The target is a PTS EIIA type-2 domain-containing protein from Sutterella.

Target sequence: MNKLSTYITLEAVRLDLNLSSLKRLFEEAGLALESAYGIPHDEAFTALNERERLGSTALGFGCAVPHARLTGLEEPAVVLLRTLEPLKVPSPDKTGAQLFIVILAPEDGADDHLELLRETAELFSDAEARETLLKASTPVEVCEFLTHWETAQTAAAQ

Starting minibinder sequence: MTDEQRYRILQSLINIARYYKRYSPGDPEYVRRFLDRLEEYIDEAPLSPEHRRRLRRELDELRR

Predicted complex (target, then binder):
Amino acid sequence: MNKLSTYITLEAVRLDLNLSSLKRLFEEAGLALESAYGIPHDEAFTALNERERLGSTALGFGCAVPHARLTGLEEPAVVLLRTLEPLKVPSPDKTGAQLFIVILAPEDGADDHLELLRETAELFSDAEARETLLKASTPVEVCEFLTHWETAQTAAAQ
Amino acid sequence: MTDEQRYRILQSLINIARYYKRYSPGDPEYVRRFLDRLEEYIDEAPLSPEHRRRLRRELDELRR
Repeated sequence: MNKLSTYITLEAVRLDLNLSSLKRLFEEAGLALESAYGIPHDEAFTALNERERLGSTALGFGCAVPHARLTGLEEPAVVLLRTLEPLKVPSPDKTGAQLFIVILAPEDGADDHLELLRETAELFSDAEARETLLKASTPVEVCEFLTHWETAQTAAAQ
Repeated sequence: MTDEQRYRILQSLINIARYYKRYSPGDPEYVRRFLDRLEEYIDEAPLSPEHRRRLRRELDELRR
């Protein structure tokens, strides 16, 4: 069982977002985080926006992992967003970003935060996973896929 | 997963650790735990000797 699937609920998945800027992406992320977990959307937006101003979180292959630490958070909060079109963001391979896993982490708990970041990077490095997530029609399909997805460490151990 | 893909994943995590080191100066214990866990990932990954050397050099620089 990967860690990502334990933090992503149906309300945390937003597909087919018709938006064209990272600022609007963070607004939608804040709304999703509020709806799913009760986190104030303006605090989420501010934390994510301030983090991104310090350096892009794009990983390549049309994927990004926006993240920030948030004061008062007891456990990590994760949402998955997909836009209709790739956003123009600095990325290592100039593909922008269309798939986003957004992570808010407690001020403590570095291990959990790093583990979620590692799993996200592994997920987005998997071409079949990216294709599945890009083609998914419903949040149920996304959650079902993530529940059964295996990290490289788990797959190697079997 | 290829050696190059594993290297890129770990390089991305190092870049995130670099961000936390630079912009979280009041929380050195958080950064240290982040780096300790990242070191475990680097040691566990089936990396070529050259990629492992590069990643460990970068990690060592972050610990200074």

All structures and outcomes here are computed predictions, and none has been tested in the laboratory.

## Design 1: R37K

What happens when Arg37, in the binder's second helix, becomes lysine?

The predicted effect of R37K is positive, and this design becomes the parent sequence. Both side chains are positively charged and rest against the target's Leu114, so the contacts do not explain the gain.

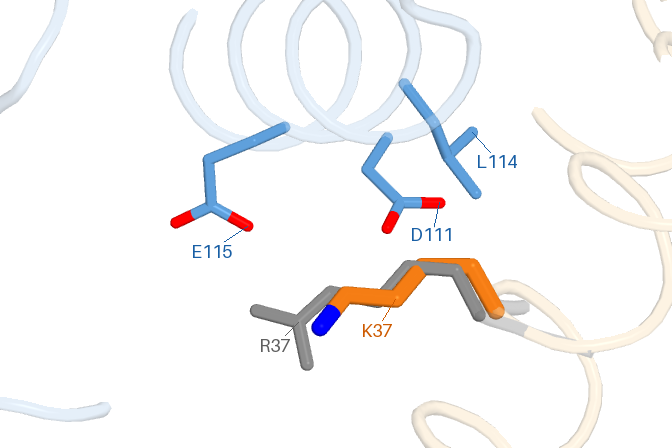
R37K near the target's Asp111, Leu114 and Glu115, with the old side chain gray, the new one orange and target residues blue. Only one of the repeated predictions is pictured each time, with dashes for its possible hydrogen bonds; the text goes by what most predictions agree on, which may be fewer bonds.

## Design 2: K37E

How does the binder fare if K37E reverses that charge?

The predicted effect is strongly negative, so Lys37 stays. Lysine lies against the target's Leu114, whereas glutamate yields no reliable binding pose. The target's Asp111 and Glu115 are nearby, and probably suit a positive neighbor while repelling an acidic one.

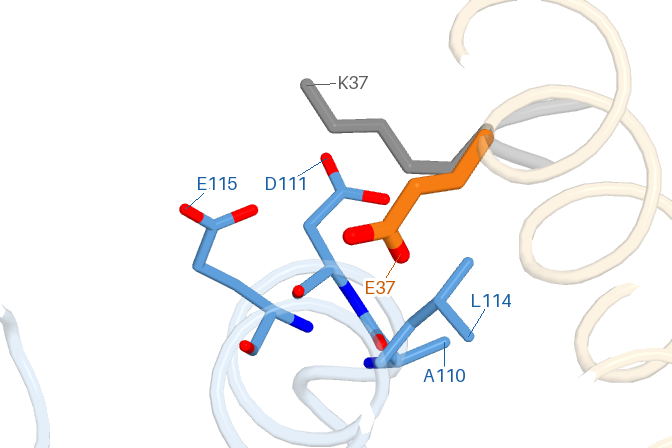
K37E laid onto the earlier pose, beside the target's Asp111, Leu114 and Glu115.

## Design 3: Y20F

What does removing the hydroxyl from Tyr20, in the binder's first helix, do?

Y20F has a neutral predicted effect and is not kept. Tyrosine contacts the target's Arg69 and hydrogen-bonds to its His113, while phenylalanine sits against its His67 and His113. The binder's Tyr30 takes over hydrogen bonding to His113, which may offset the loss.

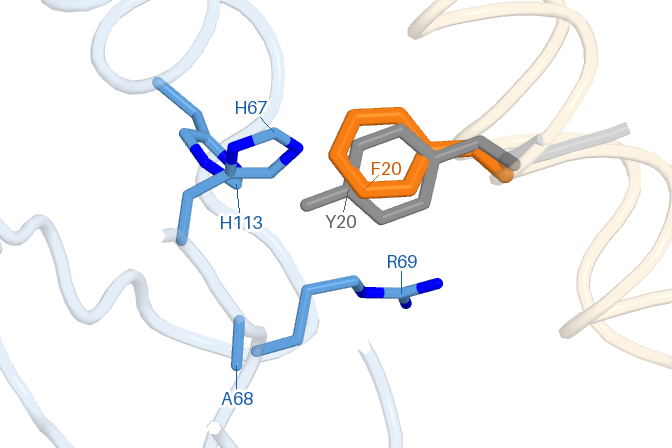
Y20F among the target's His67, Arg69 and His113.

## Design 4: D27K

What follows when the binder's loop residue Asp27 becomes lysine?

For D27K the predicted effect is negative, and Asp27 remains. Aspartate forms a salt bridge with the target's Arg69. Lysine pairs with the target's Glu107 instead, but brings positive charge close to Arg69, apparently a poor trade. The binder's Phe34 also loses contact with the target's Leu117.

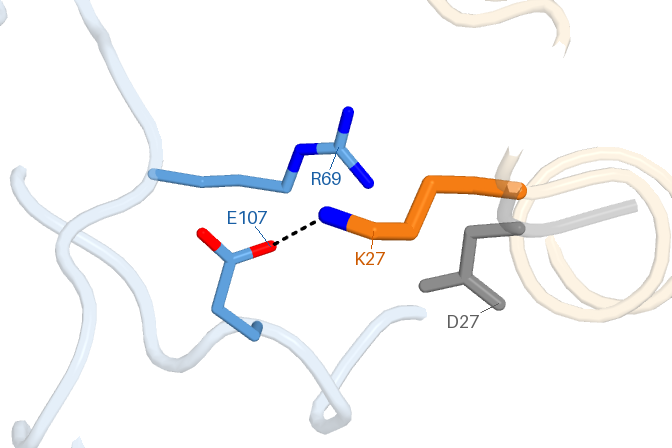
D27K beside the target's Arg69 and Glu107.

## Design 5: Y30E

How does glutamate compare with Tyr30 in the binder's second helix?

Y30E is discarded, with a large negative predicted effect. Tyrosine nestles against the target's Arg69, Glu107, Asp108 and Ala110. Glutamate makes a salt bridge with Arg69 and touches Gly109 and Leu114, but approaches the like-charged Asp111. The pose shifts, and the binder's Leu13 leaves the target's Leu114 and Leu117. A salt bridge seems unable to replace the ring's broad packing.

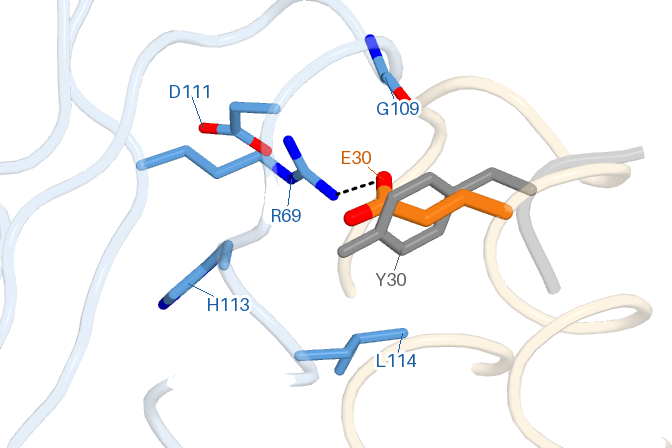
Y30E near the target's Arg69, Asp111 and Leu114, with the old binder laid onto the new pose.

## Design 6: L38V

What comes of shortening Leu38, in the binder's second helix, to valine?

The predicted effect of L38V is sharply negative, so leucine stays. Leucine only grazes the target's Leu114, while valine packs against it, so the contacts do not account for the result. Valine is less suited to helices and might disturb the binder's own fold.

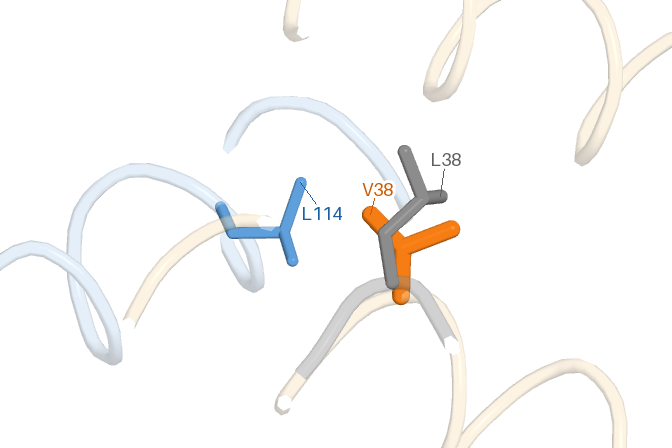
L38V next to the target's Leu114.

## Design 7: I9F

What if Ile9, in the binder's first helix, becomes phenylalanine?

I9F has a strongly negative predicted effect and is dropped. Isoleucine fits against Ala121, Glu122 and Ser125 on a target helix, but with phenylalanine the binder cannot be placed with confidence. The rigid ring may be too bulky for this spot.

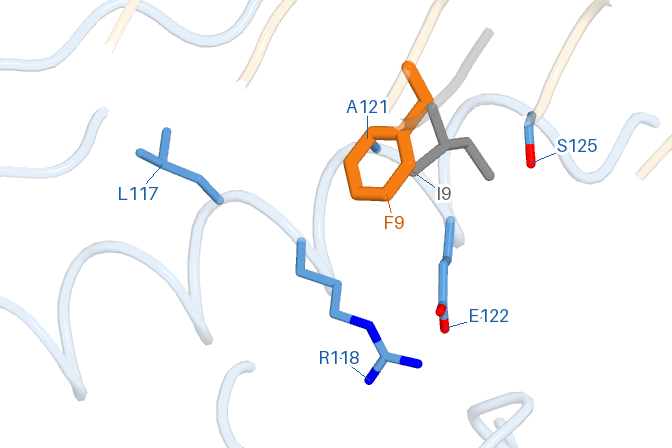
I9F by the target's Ala121, Glu122 and Ser125.

## Design 8: I9N

How does the polar change I9N fare at the same position?

Here the predicted effect is negative, and Ile9 is retained. Asparagine keeps contact with the target's Ala121 and hydrogen-bonds to its Ser125, but gives up isoleucine's packing against Glu122 and Ser125. Taken with I9F, this suggests that the site prefers a medium-sized hydrophobic side chain.

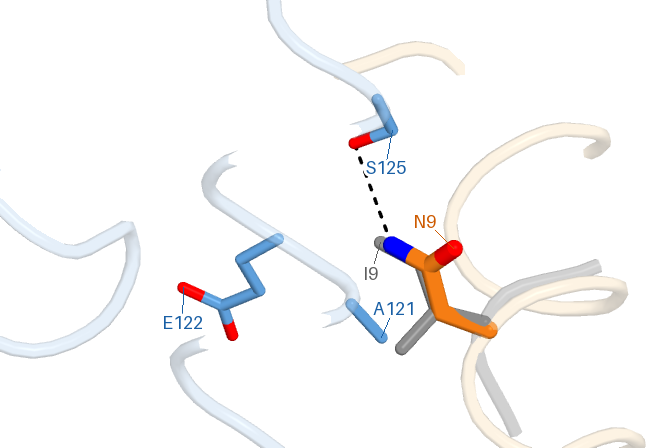
I9N facing the target's Ala121, Glu122 and Ser125.

## Design 9: Y30A

What happens when Y30A trims the binder's Tyr30 to alanine?

The predicted effect is heavily negative, so the parent sequence stands. No dependable pose emerges. A methyl group presumably cannot cover the surface that tyrosine occupies between the target's Arg69 and its stretch from Glu107 to Ala110.

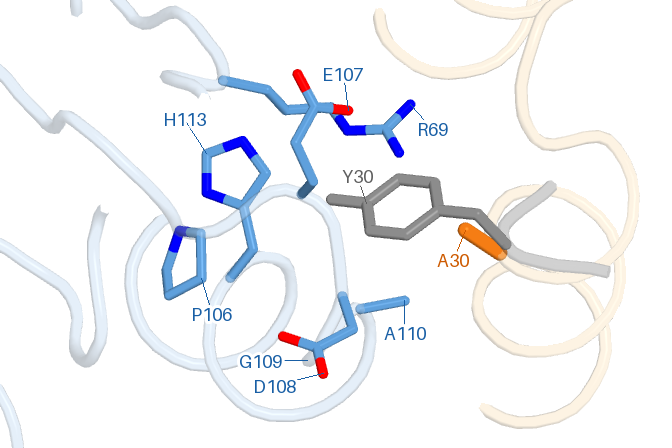
Y30A laid onto the earlier pose, near the target's Arg69, Glu107, Asp108 and Ala110.

## Design 10: Y19F

What results when Tyr19, in the binder's first helix, loses its hydroxyl?

Y19F joins the parent sequence with a positive predicted effect. Either ring lies against the target's Arg51 and Leu54, and the binder's Phe34 loses contact with the target's Leu117, so the contacts offer no clear reason. The hydroxyl has no hydrogen-bond partner on the target, and a less polar ring may suit Leu54 better.

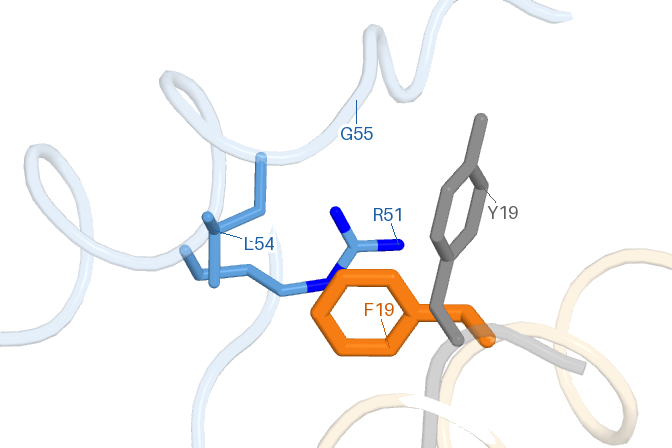
Y19F against the target's Arg51 and Leu54.

## Design 11: Y30F

How does the same substitution play out at the binder's Tyr30?

The predicted effect of Y30F is neutral, and tyrosine stays. Phenylalanine preserves packing with the target's Arg69, Glu107 and Ala110, though not Asp108. Elsewhere, the binder's Phe34 regains the target's Leu117, while the binder's Gln5 loses a hydrogen bond to the backbone of the target's Ser125. The ring appears to matter more than the hydroxyl.

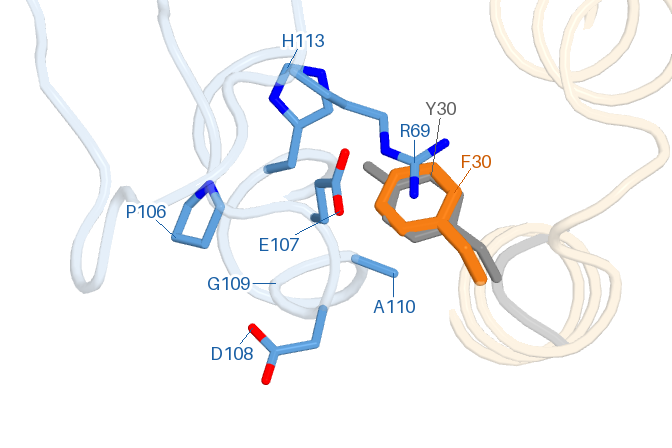
Y30F amid the target's Arg69, Glu107, Asp108 and Ala110.

## Design 12: Y23H

What does histidine do in place of Tyr23 in the binder's first helix?

The predicted effect is positive, and Y23H is carried forward. The smaller ring rests on the target's Leu54, just as tyrosine does. Meanwhile the hydrogen bond to the target's His113 passes from the binder's Tyr20 to its Tyr30. This suggests a subtle resettling, but does not clearly explain the gain.

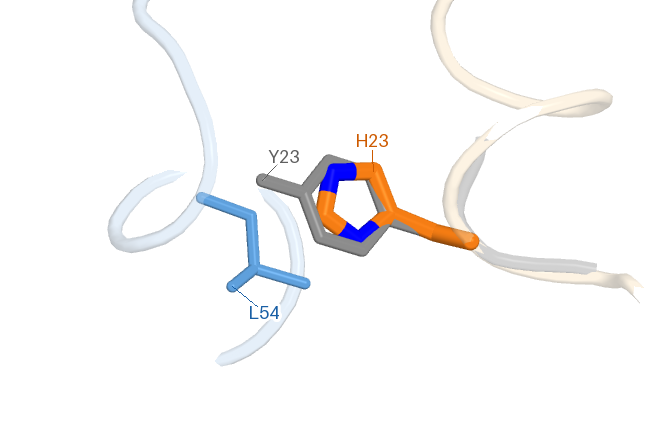
Y23H beside the target's Leu54.

## Design 13: R33Y

What if Arg33, in the binder's second helix, becomes tyrosine?

R33Y has a large negative predicted effect, so arginine remains. Its salt bridge with the target's Asp111 gives way to tyrosine packing on Ala110, and the hydrogen bond to the target's His113 moves back from the binder's Tyr30 to Tyr20. Losing the charge pair at this acidic patch is the likely cost.

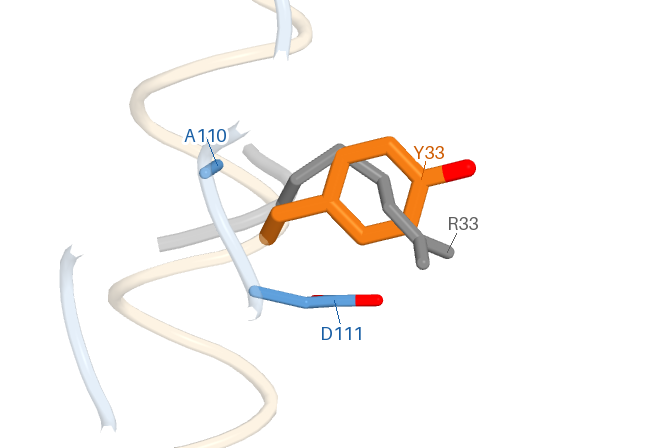
R33Y near the target's Ala110 and Asp111.

## Design 14: Y30I

How does Y30I, a branched hydrophobic change, compare with the parent sequence?

Its predicted effect is strongly negative, and it is set aside. Isoleucine reaches only the target's Arg69, giving up tyrosine's contacts with Glu107, Asp108 and Ala110 and its hydrogen bond to His113. Hydrophobicity seems insufficient without the ring's flat shape and reach.

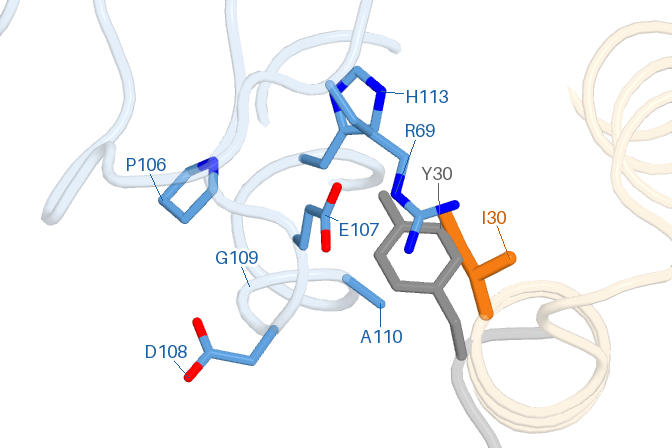
Y30I near the target's Arg69, Glu107, Asp108, Ala110 and His113.

## Design 15: S12Y

What follows when Ser12, in the binder's first helix, grows into tyrosine?

With a positive predicted effect, S12Y enters the parent sequence. Serine merely brushes the target's Leu59 and Ala121. Tyrosine packs against the target's Thr57, Leu59 and Val65 and hydrogen-bonds to the Thr57 backbone. It probably fills an underused, largely hydrophobic space while giving its hydroxyl a partner.

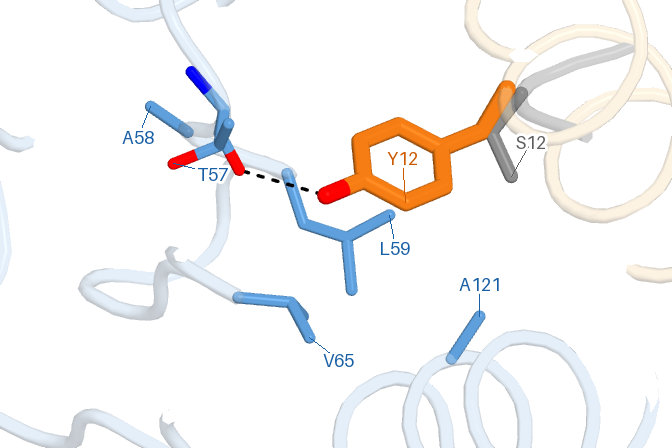
S12Y among the target's Thr57, Leu59, Val65 and Ala121.

## Design 16: Y30R

What happens when Y30R puts arginine at the binder's position 30?

The predicted effect is steeply negative, so Tyr30 stays. On the target, arginine forms a salt bridge with Asp111 and hydrogen bonds to the backbone of Pro106 and Glu107, but loses tyrosine's contacts with Ala110 and His113 and crowds the like-charged Arg69. The binder's Asp27 also loses its salt bridge to Arg69. Again, new polar contacts seem not to replace an aromatic ring.

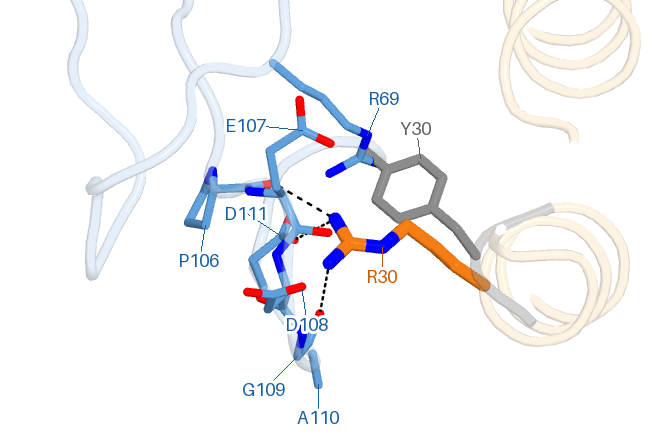
Y30R near the target's Arg69, Pro106, Glu107 and Asp111.

## What the target favors

The best overall is design 15, which combines R37K, Y19F, Y23H and S12Y. Its modelled interface is confident, and the predicted effect relative to the starting sequence is strongly positive.

Final sequence: MTDEQRYRILQYLINIARFYKRHSPGDPEYVRRFLDKLEEYIDEAPLSPEHRRRLRRELDELRR

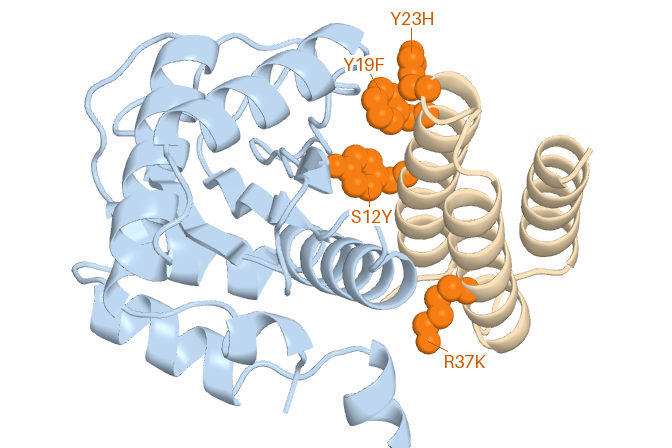
The final complex, with the target pale blue, the binder pale orange and the changed side chains as orange spheres.

The predictions favor an aromatic ring at binder position 30, beside the target's Arg69 and Ala110, and the medium-sized hydrophobic Ile9 against the target's Ala121. They also favor Tyr12 by the target's Leu59 and Val65, and Phe19 and His23 on its Leu54. Binder position 20 accepts tyrosine or phenylalanine. The binder's Leu13, Ile16, Phe34 and Tyr41 cover the surface around the target's Leu114 and Leu117, though no design varies them.

The favored charges complement the target: the binder's Asp27 pairs with Arg69, its Arg33 pairs with Asp111, and its Lys37 lies near Glu115. The predictions argue against reversing the charge at 27 or 37, losing the salt bridge at 33, giving up the ring at 30, placing a bulky or polar residue at 9, or shortening Leu38 to valine.